# Side-chain swaps in a minibinder against endonuclease YncB

The target was endonuclease YncB, a thermonuclease family protein from Hyphomicrobiales.

Target sequence, possibly a single domain: MTATRFALSLVFVLTAFPVAAADPDSLTICSGPNRAERKVTCLVDGDTGWERGVKWRLEGVDTPEYAAHAECPEEPEKAAQSTMRMLELMQGGYKIEWLGEKGGAGRDLVRIWLSDGRDAGQVLIEEGFAVQWPHRPRVFCEVHP

Starting binder: SEAEKKLLAKLKEAVKNGDASGLSEEERKLLASALAEKEERAAVAHILRLVESGMSTEKAIKVFLRLYKPMIKRRKQ

The two are predicted to dock like this:
């Protein structure tokens, strides 16, 4: 007697369904220390931010760098452009999908979904403010022979 | 922060005395708009990061305003 029953295991996977930001139009640029303790919600740059004290990083997307990590003199202006654009996008309404993985510096990897259903990281790439990671060095710098 | 407060004071002075700061009338109006109400903190933060990346304050303001203008146009649609 072999009744093969496929037991449908009810696995409560704590999938972090995207949760709408409580007050997206008040989102601003991060300032000050102790961000986890203060439970801040703010944007660091085009691919990094904080949500209620949890530091997040866009999965697979890289934006230009300010100052110390810039690879060329024109990169900080491009960093400002991508940061301003990301802030504008997120202020229109967003939801964070927490992927359950850590990236560099122990940041939580995420995708961010805009109110119109678009992936914010892909919007930045399509508009020329970000690139898919991995990528060549100096990708945000002028190419000179 | 203290650096942000100092920069904000400079920006408000530049709005008042644009000729002395090297800003055109249009640039002064854009800066005044960016410093209005809830946008002030973001504007100061963007400009400060450019200054901290090695730009002069005047150049950082002009770079920011060049990026800010198309952003506010998109917001009006």
């Amino acid at each position: 007697m072999t009744a093969t029953r496929f037991a449908l295991s009810l696995v409560f996977v704590l999938t972090a369904f995207p949760v709408a930001a409580a007050d997206p139009d008040s989102l601003t640029i991060c300032s000050g220390p102790n961000r986890a303790e203060r439970k801040v919600t703010c944007l660091v740059d085009g691919d990094t931010g904080w949500e209620r004290g949890v530091k997040w990083r866009l999965e697979g997307v890289d934006t230009p760098e300010y100052a110390a990590h810039a690879e060329c003199p024109e990169e900080p202006e491009k960093a400002a452009q991508s940061t301003m654009r990301m802030l504008e996008l997120m202020q229109g309404g967003y939801k964070i999908e927490w992927l359950g993985e850590k990236g560099g510096a122990g940041r939580d990897l995420v995708r961010i979904w805009l109110s119109d259903g678009r992936d914010a990281g892909q919007v930045l790439i399509e508009e020329g403010f970000a690139v898919q990671w991995p990528h060549r060095p100096r990708v945000f710098c002028e190419v000179h022979p | 922060s203290e650096a942000e407060k100092k920069l904000l004071a400079k920006l408000k002075e530049a709005v008042k005395n644009g000729d002395a700061s090297g800003l055109s009338e249009e640039e002064r109006k854009l800066l005044a708009s960016a410093l209005a109400e809830k946008e002030e903190r973001a504007a100061v933060a963007h400009i400060l990061r450019l200054v901290e990346s090695g730009m002069s304050t005047e150049k950082a303001i002009k770079v920011f305003l060049r990026l800010y203008k198309p952003m506010i146009k998109r917001r009006k649609q």

All structures and binding outcomes here were estimated by computation, and none was measured.

## Helices 3 and 4 of the binder

Round 1 made the swaps A45K+L50I in the starting design, the first template, and predicted binding was greatly reduced. On binder helix 3, A45 had rested against target I29 and L50 against target A80, but the variant could not be placed with confidence. A long, charged lysine may have suited the nonpolar I29 poorly, although neither swap was tested alone.

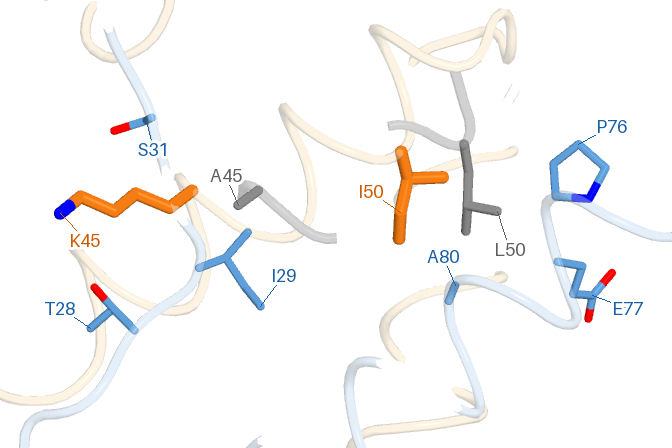
A45K and L50I near target T28, I29, S31, P76, E77 and A80, with old side chains in gray, new ones in orange and target residues in blue. Only one of the repeated predictions is pictured each time, with dashes for its possible hydrogen bonds; the description keeps to bonds found in a majority of the models.

S53G+L67Q, in round 2, was far inferior by the score. Binder S53 had touched target A67 and P76, hydrogen bonding to the backbone of the former, while binder L67 lay against target A80, Q81 and M84. Glycine removed the hydroxyl and glutamine put a polar group into a largely nonpolar contact. Either might explain why no reliable complex emerged.

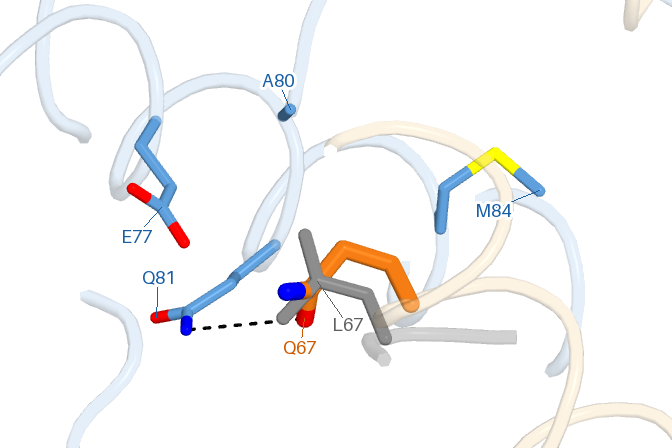
L67Q beside target E77, A80, Q81 and M84.

Round 3 tried M55R+F64Y+L67Q, which the model found much less likely to bind. Binder M55 had only grazed target E77, whereas F64 and L67 both met target M84. All three swaps added polarity, two of them around that hydrophobic methionine, but without a dependable bound structure the cause remained uncertain.

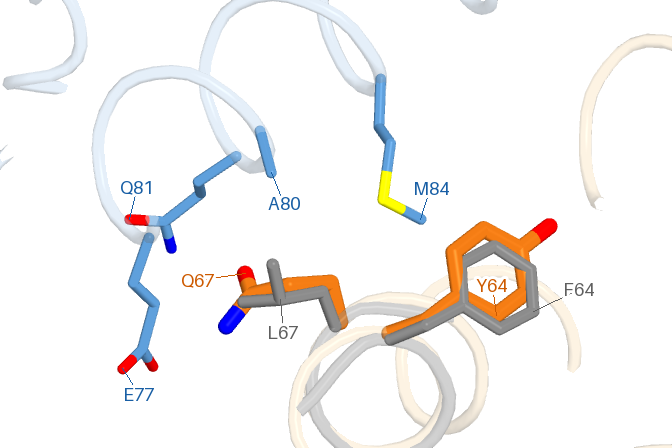
L67Q and F64Y, laid onto the earlier design's pose, with target E77, A80, Q81 and M84.

In round 4, E39F+V63L+F64Y reduced predicted binding. Binder position 39 made no lasting contact, and positions 63 and 64 still met target E77 and M84, respectively. Binder L50 left target A80, while binder R75 gained a salt bridge to target D25 and a hydrogen bond to target Q91. These contacts did not readily explain the decline.

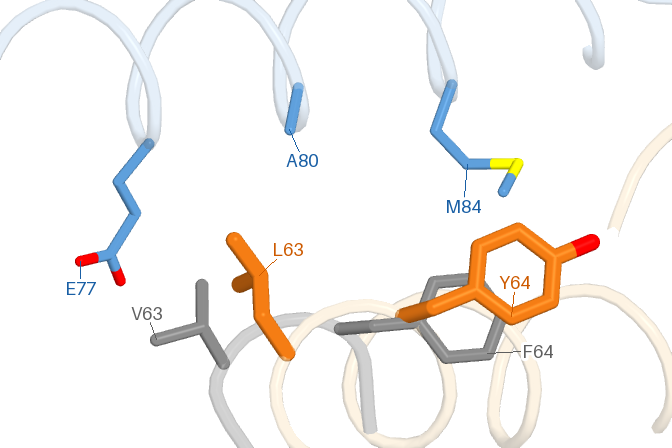
V63L and F64Y with target E77, A80 and M84.

## Around target T28, I29 and S31

Round 5 introduced K38Q+A45S, a pair expected to hurt badly. Binder K38 had brushed target D25 and binder A45 had sat on target I29, and the variant had no convincing placement. Losing a positive charge near an aspartate or adding a hydroxyl beside an isoleucine could each have contributed.

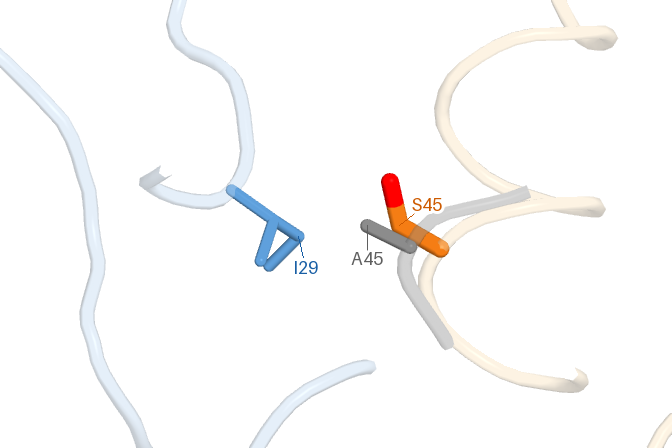
A45S next to target I29.

Round 6 introduced A42V+H46F, and predicted binding improved. Binder A42 had hardly reached the target, but valine settled against target T28 and L87. Phenylalanine kept the histidine's contacts with target I29, T83 and M84 and added target A80. Together the swaps probably filled this mostly hydrophobic patch better, and the variant became the template.

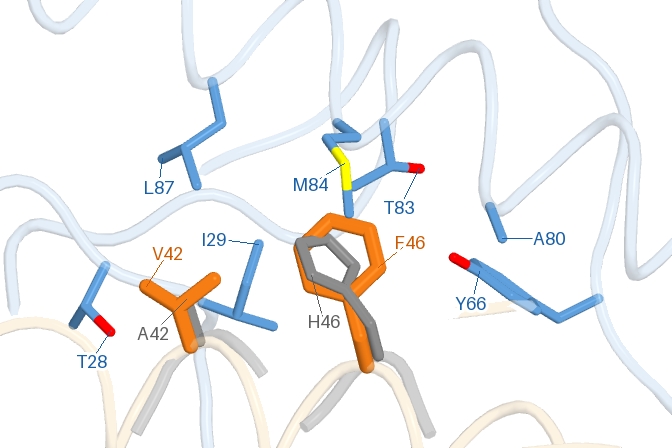
A42V and H46F among target T28, I29, Y66, A80, T83, M84 and L87.

With E4L+E52I in round 7, predicted binding was essentially unchanged. The two binder glutamates had only skimmed target S31 and A67, respectively, and neither replacement found a steady partner. Hydrophobic side chains apparently had little to bury at these edge positions, and the template stayed as it was.

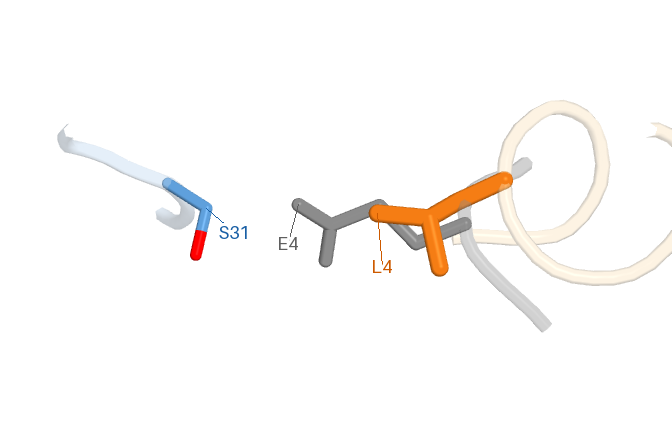
E4L near target S31.

A45S+R74I followed in round 8 and was much less likely to bind, by the model. Serine still touched target I29, as alanine had. On binder helix 4, R74 had formed a salt bridge with target E88, despite the like charge of target R85 nearby, while isoleucine held no stable contact. The lost bridge and the more polar position 45 were both plausible costs.

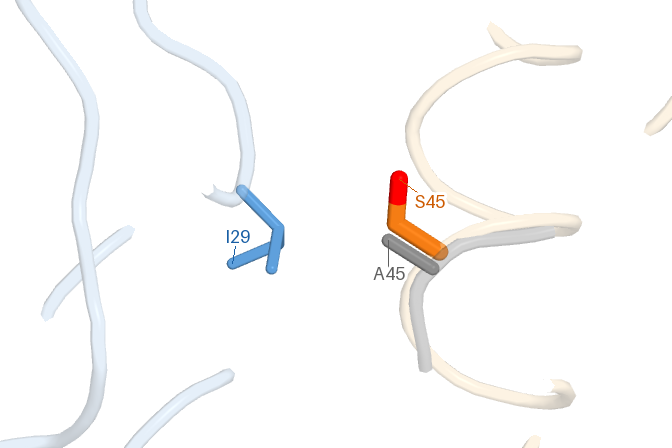
A45S alongside target I29.

## Target Y66 and the helical face from A80 to E88

Round 9 combined R49H+L67A and was superior by the score. Binder R49 had leaned on target Y66 and hydrogen bonded to the backbone of target C30 and V44. Histidine gave up those bonds and lay against target I29 and Y66. At binder position 67, alanine kept target Q81 and M84 but lost A80.

Other contacts shifted too: binder L50 moved from target A80 to Y66, binder S53 let go of target A67, and binder M55 and R74 met target P76 and R85, respectively. The smaller side chains may have let the helices settle differently. Both swaps entered the template.

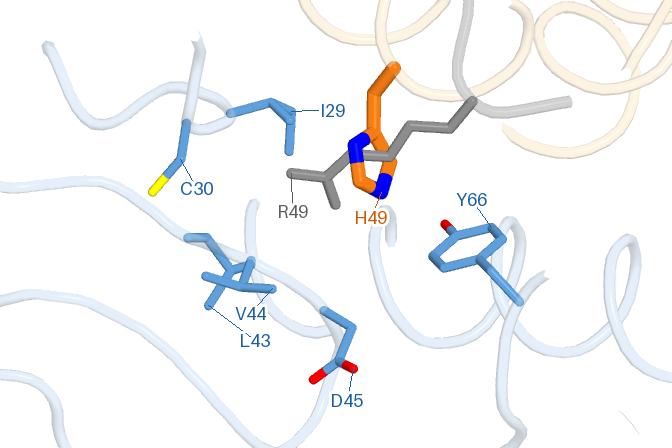
R49H with target I29, C30, L43, V44, D45 and Y66.

In round 10, S53I+R74H sharply reduced predicted binding. Binder position 53 touched target Y66 before and after. H74, however, only just reached target E88, where arginine had made a salt bridge, and binder R75 lost a hydrogen bond to target Q91. A shorter, mostly uncharged histidine was probably a poor partner for the glutamate, though S53I may have shared the blame.

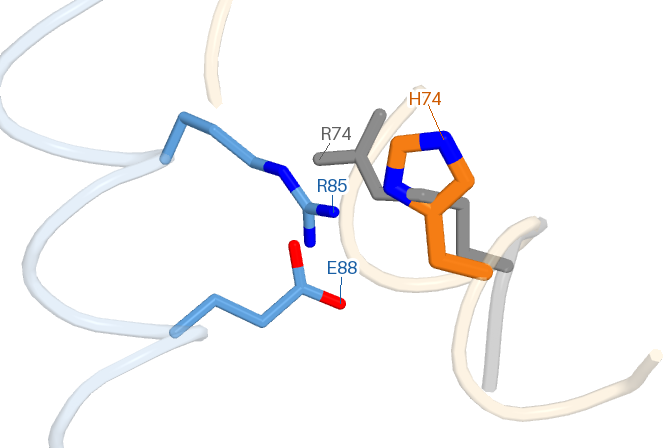
R74H beside target R85 and E88.

Round 11 tested F46H+V63L, which was far inferior by the score. Histidine hydrogen bonded to target Y66 and kept the phenylalanine's contacts except for target T83. Leucine extended binder position 63 from target E77 onto P76 and A80. Elsewhere the binder gained contacts at target S31 and G32 but lost packing on target E88. Since this variant undid part of round 6, it suggested that a nonpolar ring at position 46 was worth more than an added hydrogen bond.

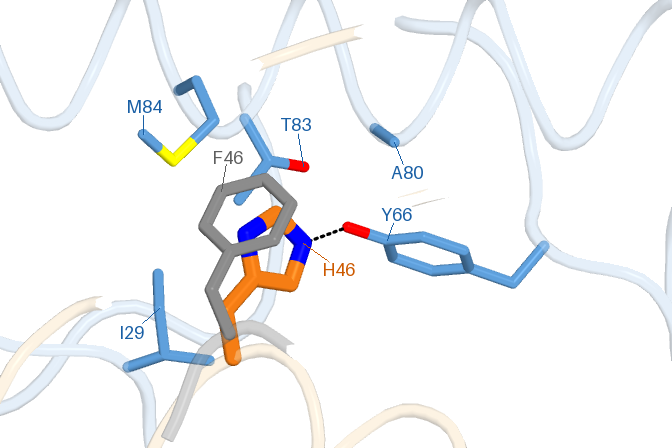
F46H among target I29, Y66, A80, T83 and M84.

The round 12 swaps, V42T+A45V+F46Y, were expected to hurt greatly. Threonine loosened the valine's hold on target T28 and L87. Binder V45 pressed more closely on target I29, while binder positions 46 and 49 both lost that residue. Tyrosine also left target T83 and hydrogen bonded to the backbone of target A80 and Q81. Added polarity, or crowding at position 45, may have disturbed the hydrophobic patch.

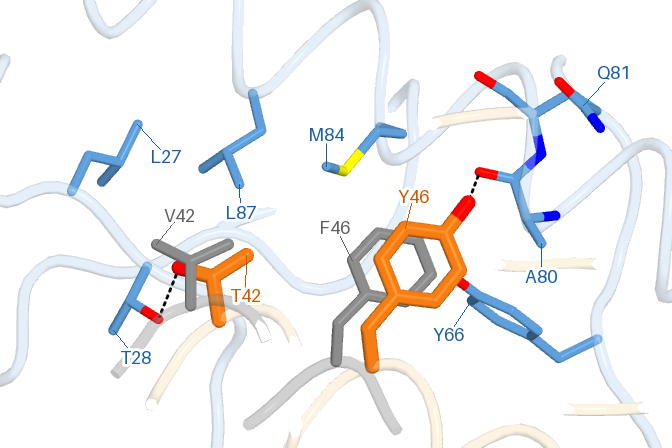
V42T and F46Y with target L27, T28, Y66, A80, Q81, M84 and L87.

Round 13 made E4F+R74I, and the model judged it less likely to bind. Binder position 4 lost its faint touch on target S31. I74 lay against target E88 but could not form the arginine's salt bridge, and binder M71 picked up target R85. Because a hydrophobic residue at position 4 had been tolerated in round 7, the missing bridge seemed the likelier cause.

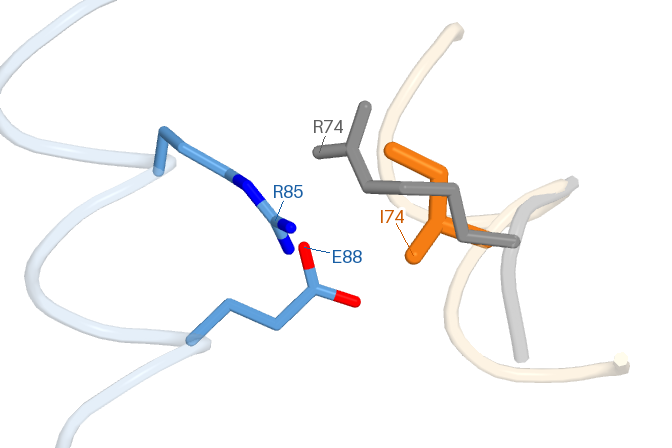
R74I near target R85 and E88.

For V42Y+L50W in round 14, predicted binding was reduced by a wide margin. Binder V42 had fitted against target T28 and L87, and binder L50 against target Y66. Two large aromatic side chains may have overfilled those spaces, but the model offered no trustworthy arrangement in which to check.

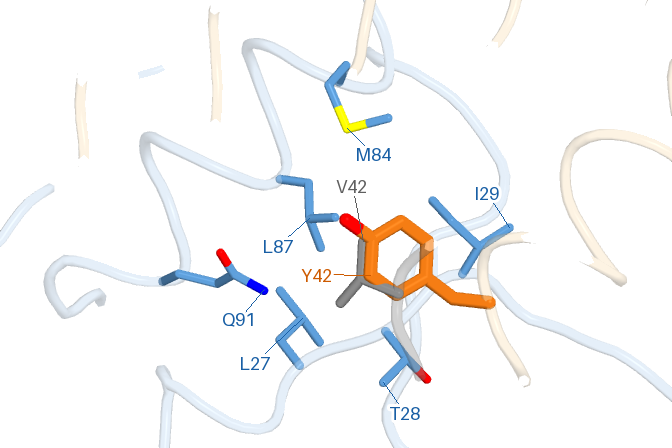
V42Y with target L27, T28, I29, M84, L87 and Q91.

## The rim, from target P76 to Q91

Round 15 brought E39Y+E40Q+R66K, a combination expected to help. Binder positions 39 and 40 had no steady target contact before or after. Lysine preserved the arginine's salt bridge with target E77, and it added packing against that residue and a backbone hydrogen bond to target Q81.

On helix 3, binder L48 reached target S31, and binder H49 gained contact with target V44 and a hydrogen bond to the backbone of target C30. Binder M55 slipped off target P76. R66K was the only swap touching the target, but removing two negative charges could also have mattered. All three were carried into the template.

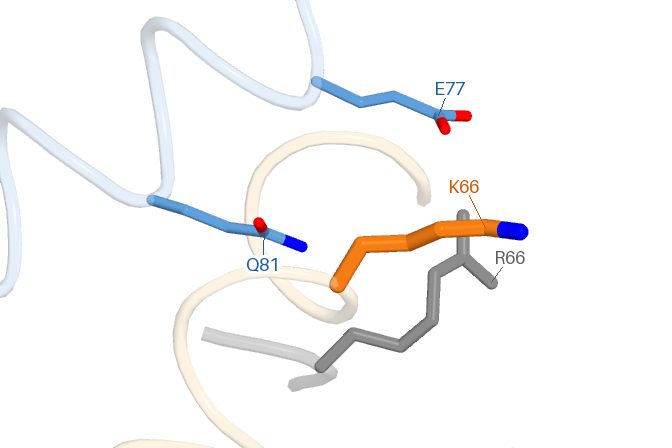
R66K beside target E77 and Q81.

A9K+M55F, in round 16, came out about level by the score. Binder position 9 stayed out of the interface. Phenylalanine rested on target A67 and P76, where methionine had only brushed target Y66 and P76. The extra rim contact brought no evident benefit, and the swaps were not kept.

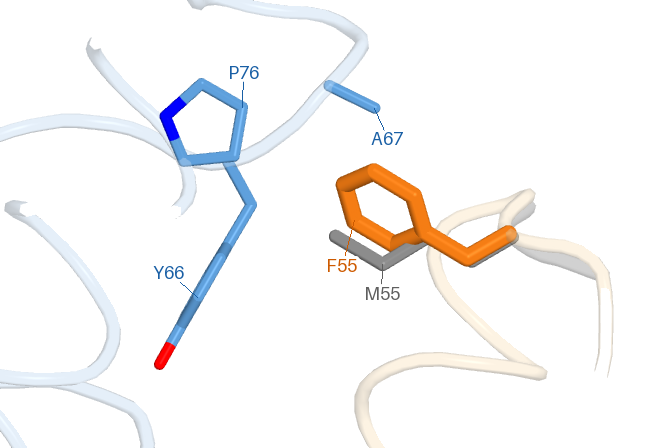
M55F near target Y66, A67 and P76.

Round 17 tried V63I+Y68F and left predicted binding about the same. Isoleucine met target E77 as valine had, and the ring at binder position 68 stayed at the fringe of target M84 with or without its hydroxyl. These conservative swaps appeared to be tolerated, but the template was retained.

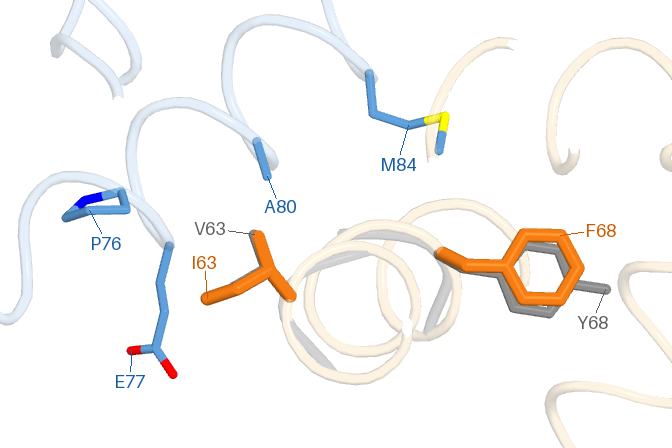
V63I and Y68F with target P76, E77, A80 and M84.

In round 18, Y68H+R75K made the design much less likely to bind, by the model. Both positions remained marginal, 68 near target M84 and 75 near target E88 and Q91, so the local contacts did not explain the drop. Farther away, binder L48 and H49 lost the contacts gained in round 15, which suggested an indirect effect on how helix 3 sat.

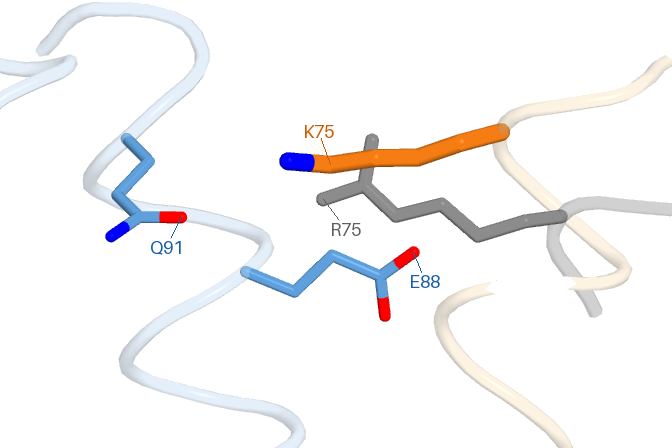
R75K near target E88 and Q91.

## The whole interface

The best design was the round 15 template, which carried E39Y+E40Q+A42V+H46F+R49H+R66K+L67A. It was far superior to the start by the score, and its interface was predicted with confidence.

Best design: SEAEKKLLAKLKEAVKNGDASGLSEEERKLLASALAEKYQRVAVAFILHLVESGMSTEKAIKVFLKAYKPMIKRRKQ

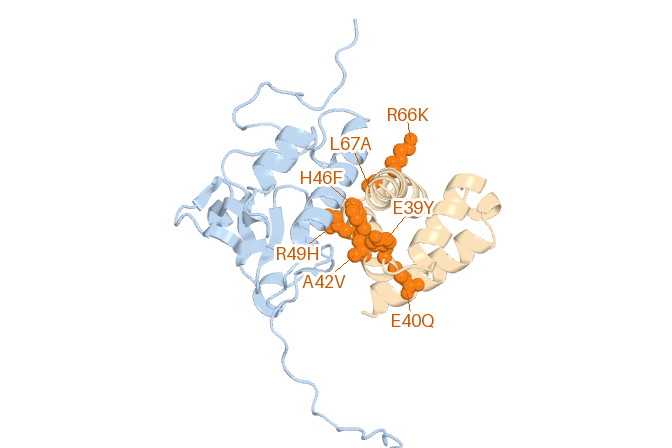
The final complex, with the target in pale blue, the binder in pale orange and side chains that differ from the start as orange spheres.

The predictions favored a closely fitted, nonpolar center. On binder helix 3, that meant valine at 42 against target L87, alanine at 45 against target I29, leucine at 50 against target Y66, and phenylalanine at 46 spanning target I29, A80, T83 and M84. Beside them, binder H49 combined packing on target I29 and Y66 with hydrogen bonds to the backbone of target C30 and V44.

On helix 4, the favored design covered target M84 with binder F64, A67 and M71. Positive side chains flanked this patch, binder K66 pairing with target E77 and binder R74 with target E88.

The predictions disfavored variants with polar residues at binder positions 42, 45 or 46, glutamine at 67, tyrosine at 64, bulky rings at 42 and 50, or any tested replacement of A45 or R74. Extra hydrophobic bulk at the edges offered little, yet Y68H+R75K warned that lightly engaged positions were not always free to change. Because the swaps always came in groups, these preferences were inferred from combinations and remained less certain for any single residue.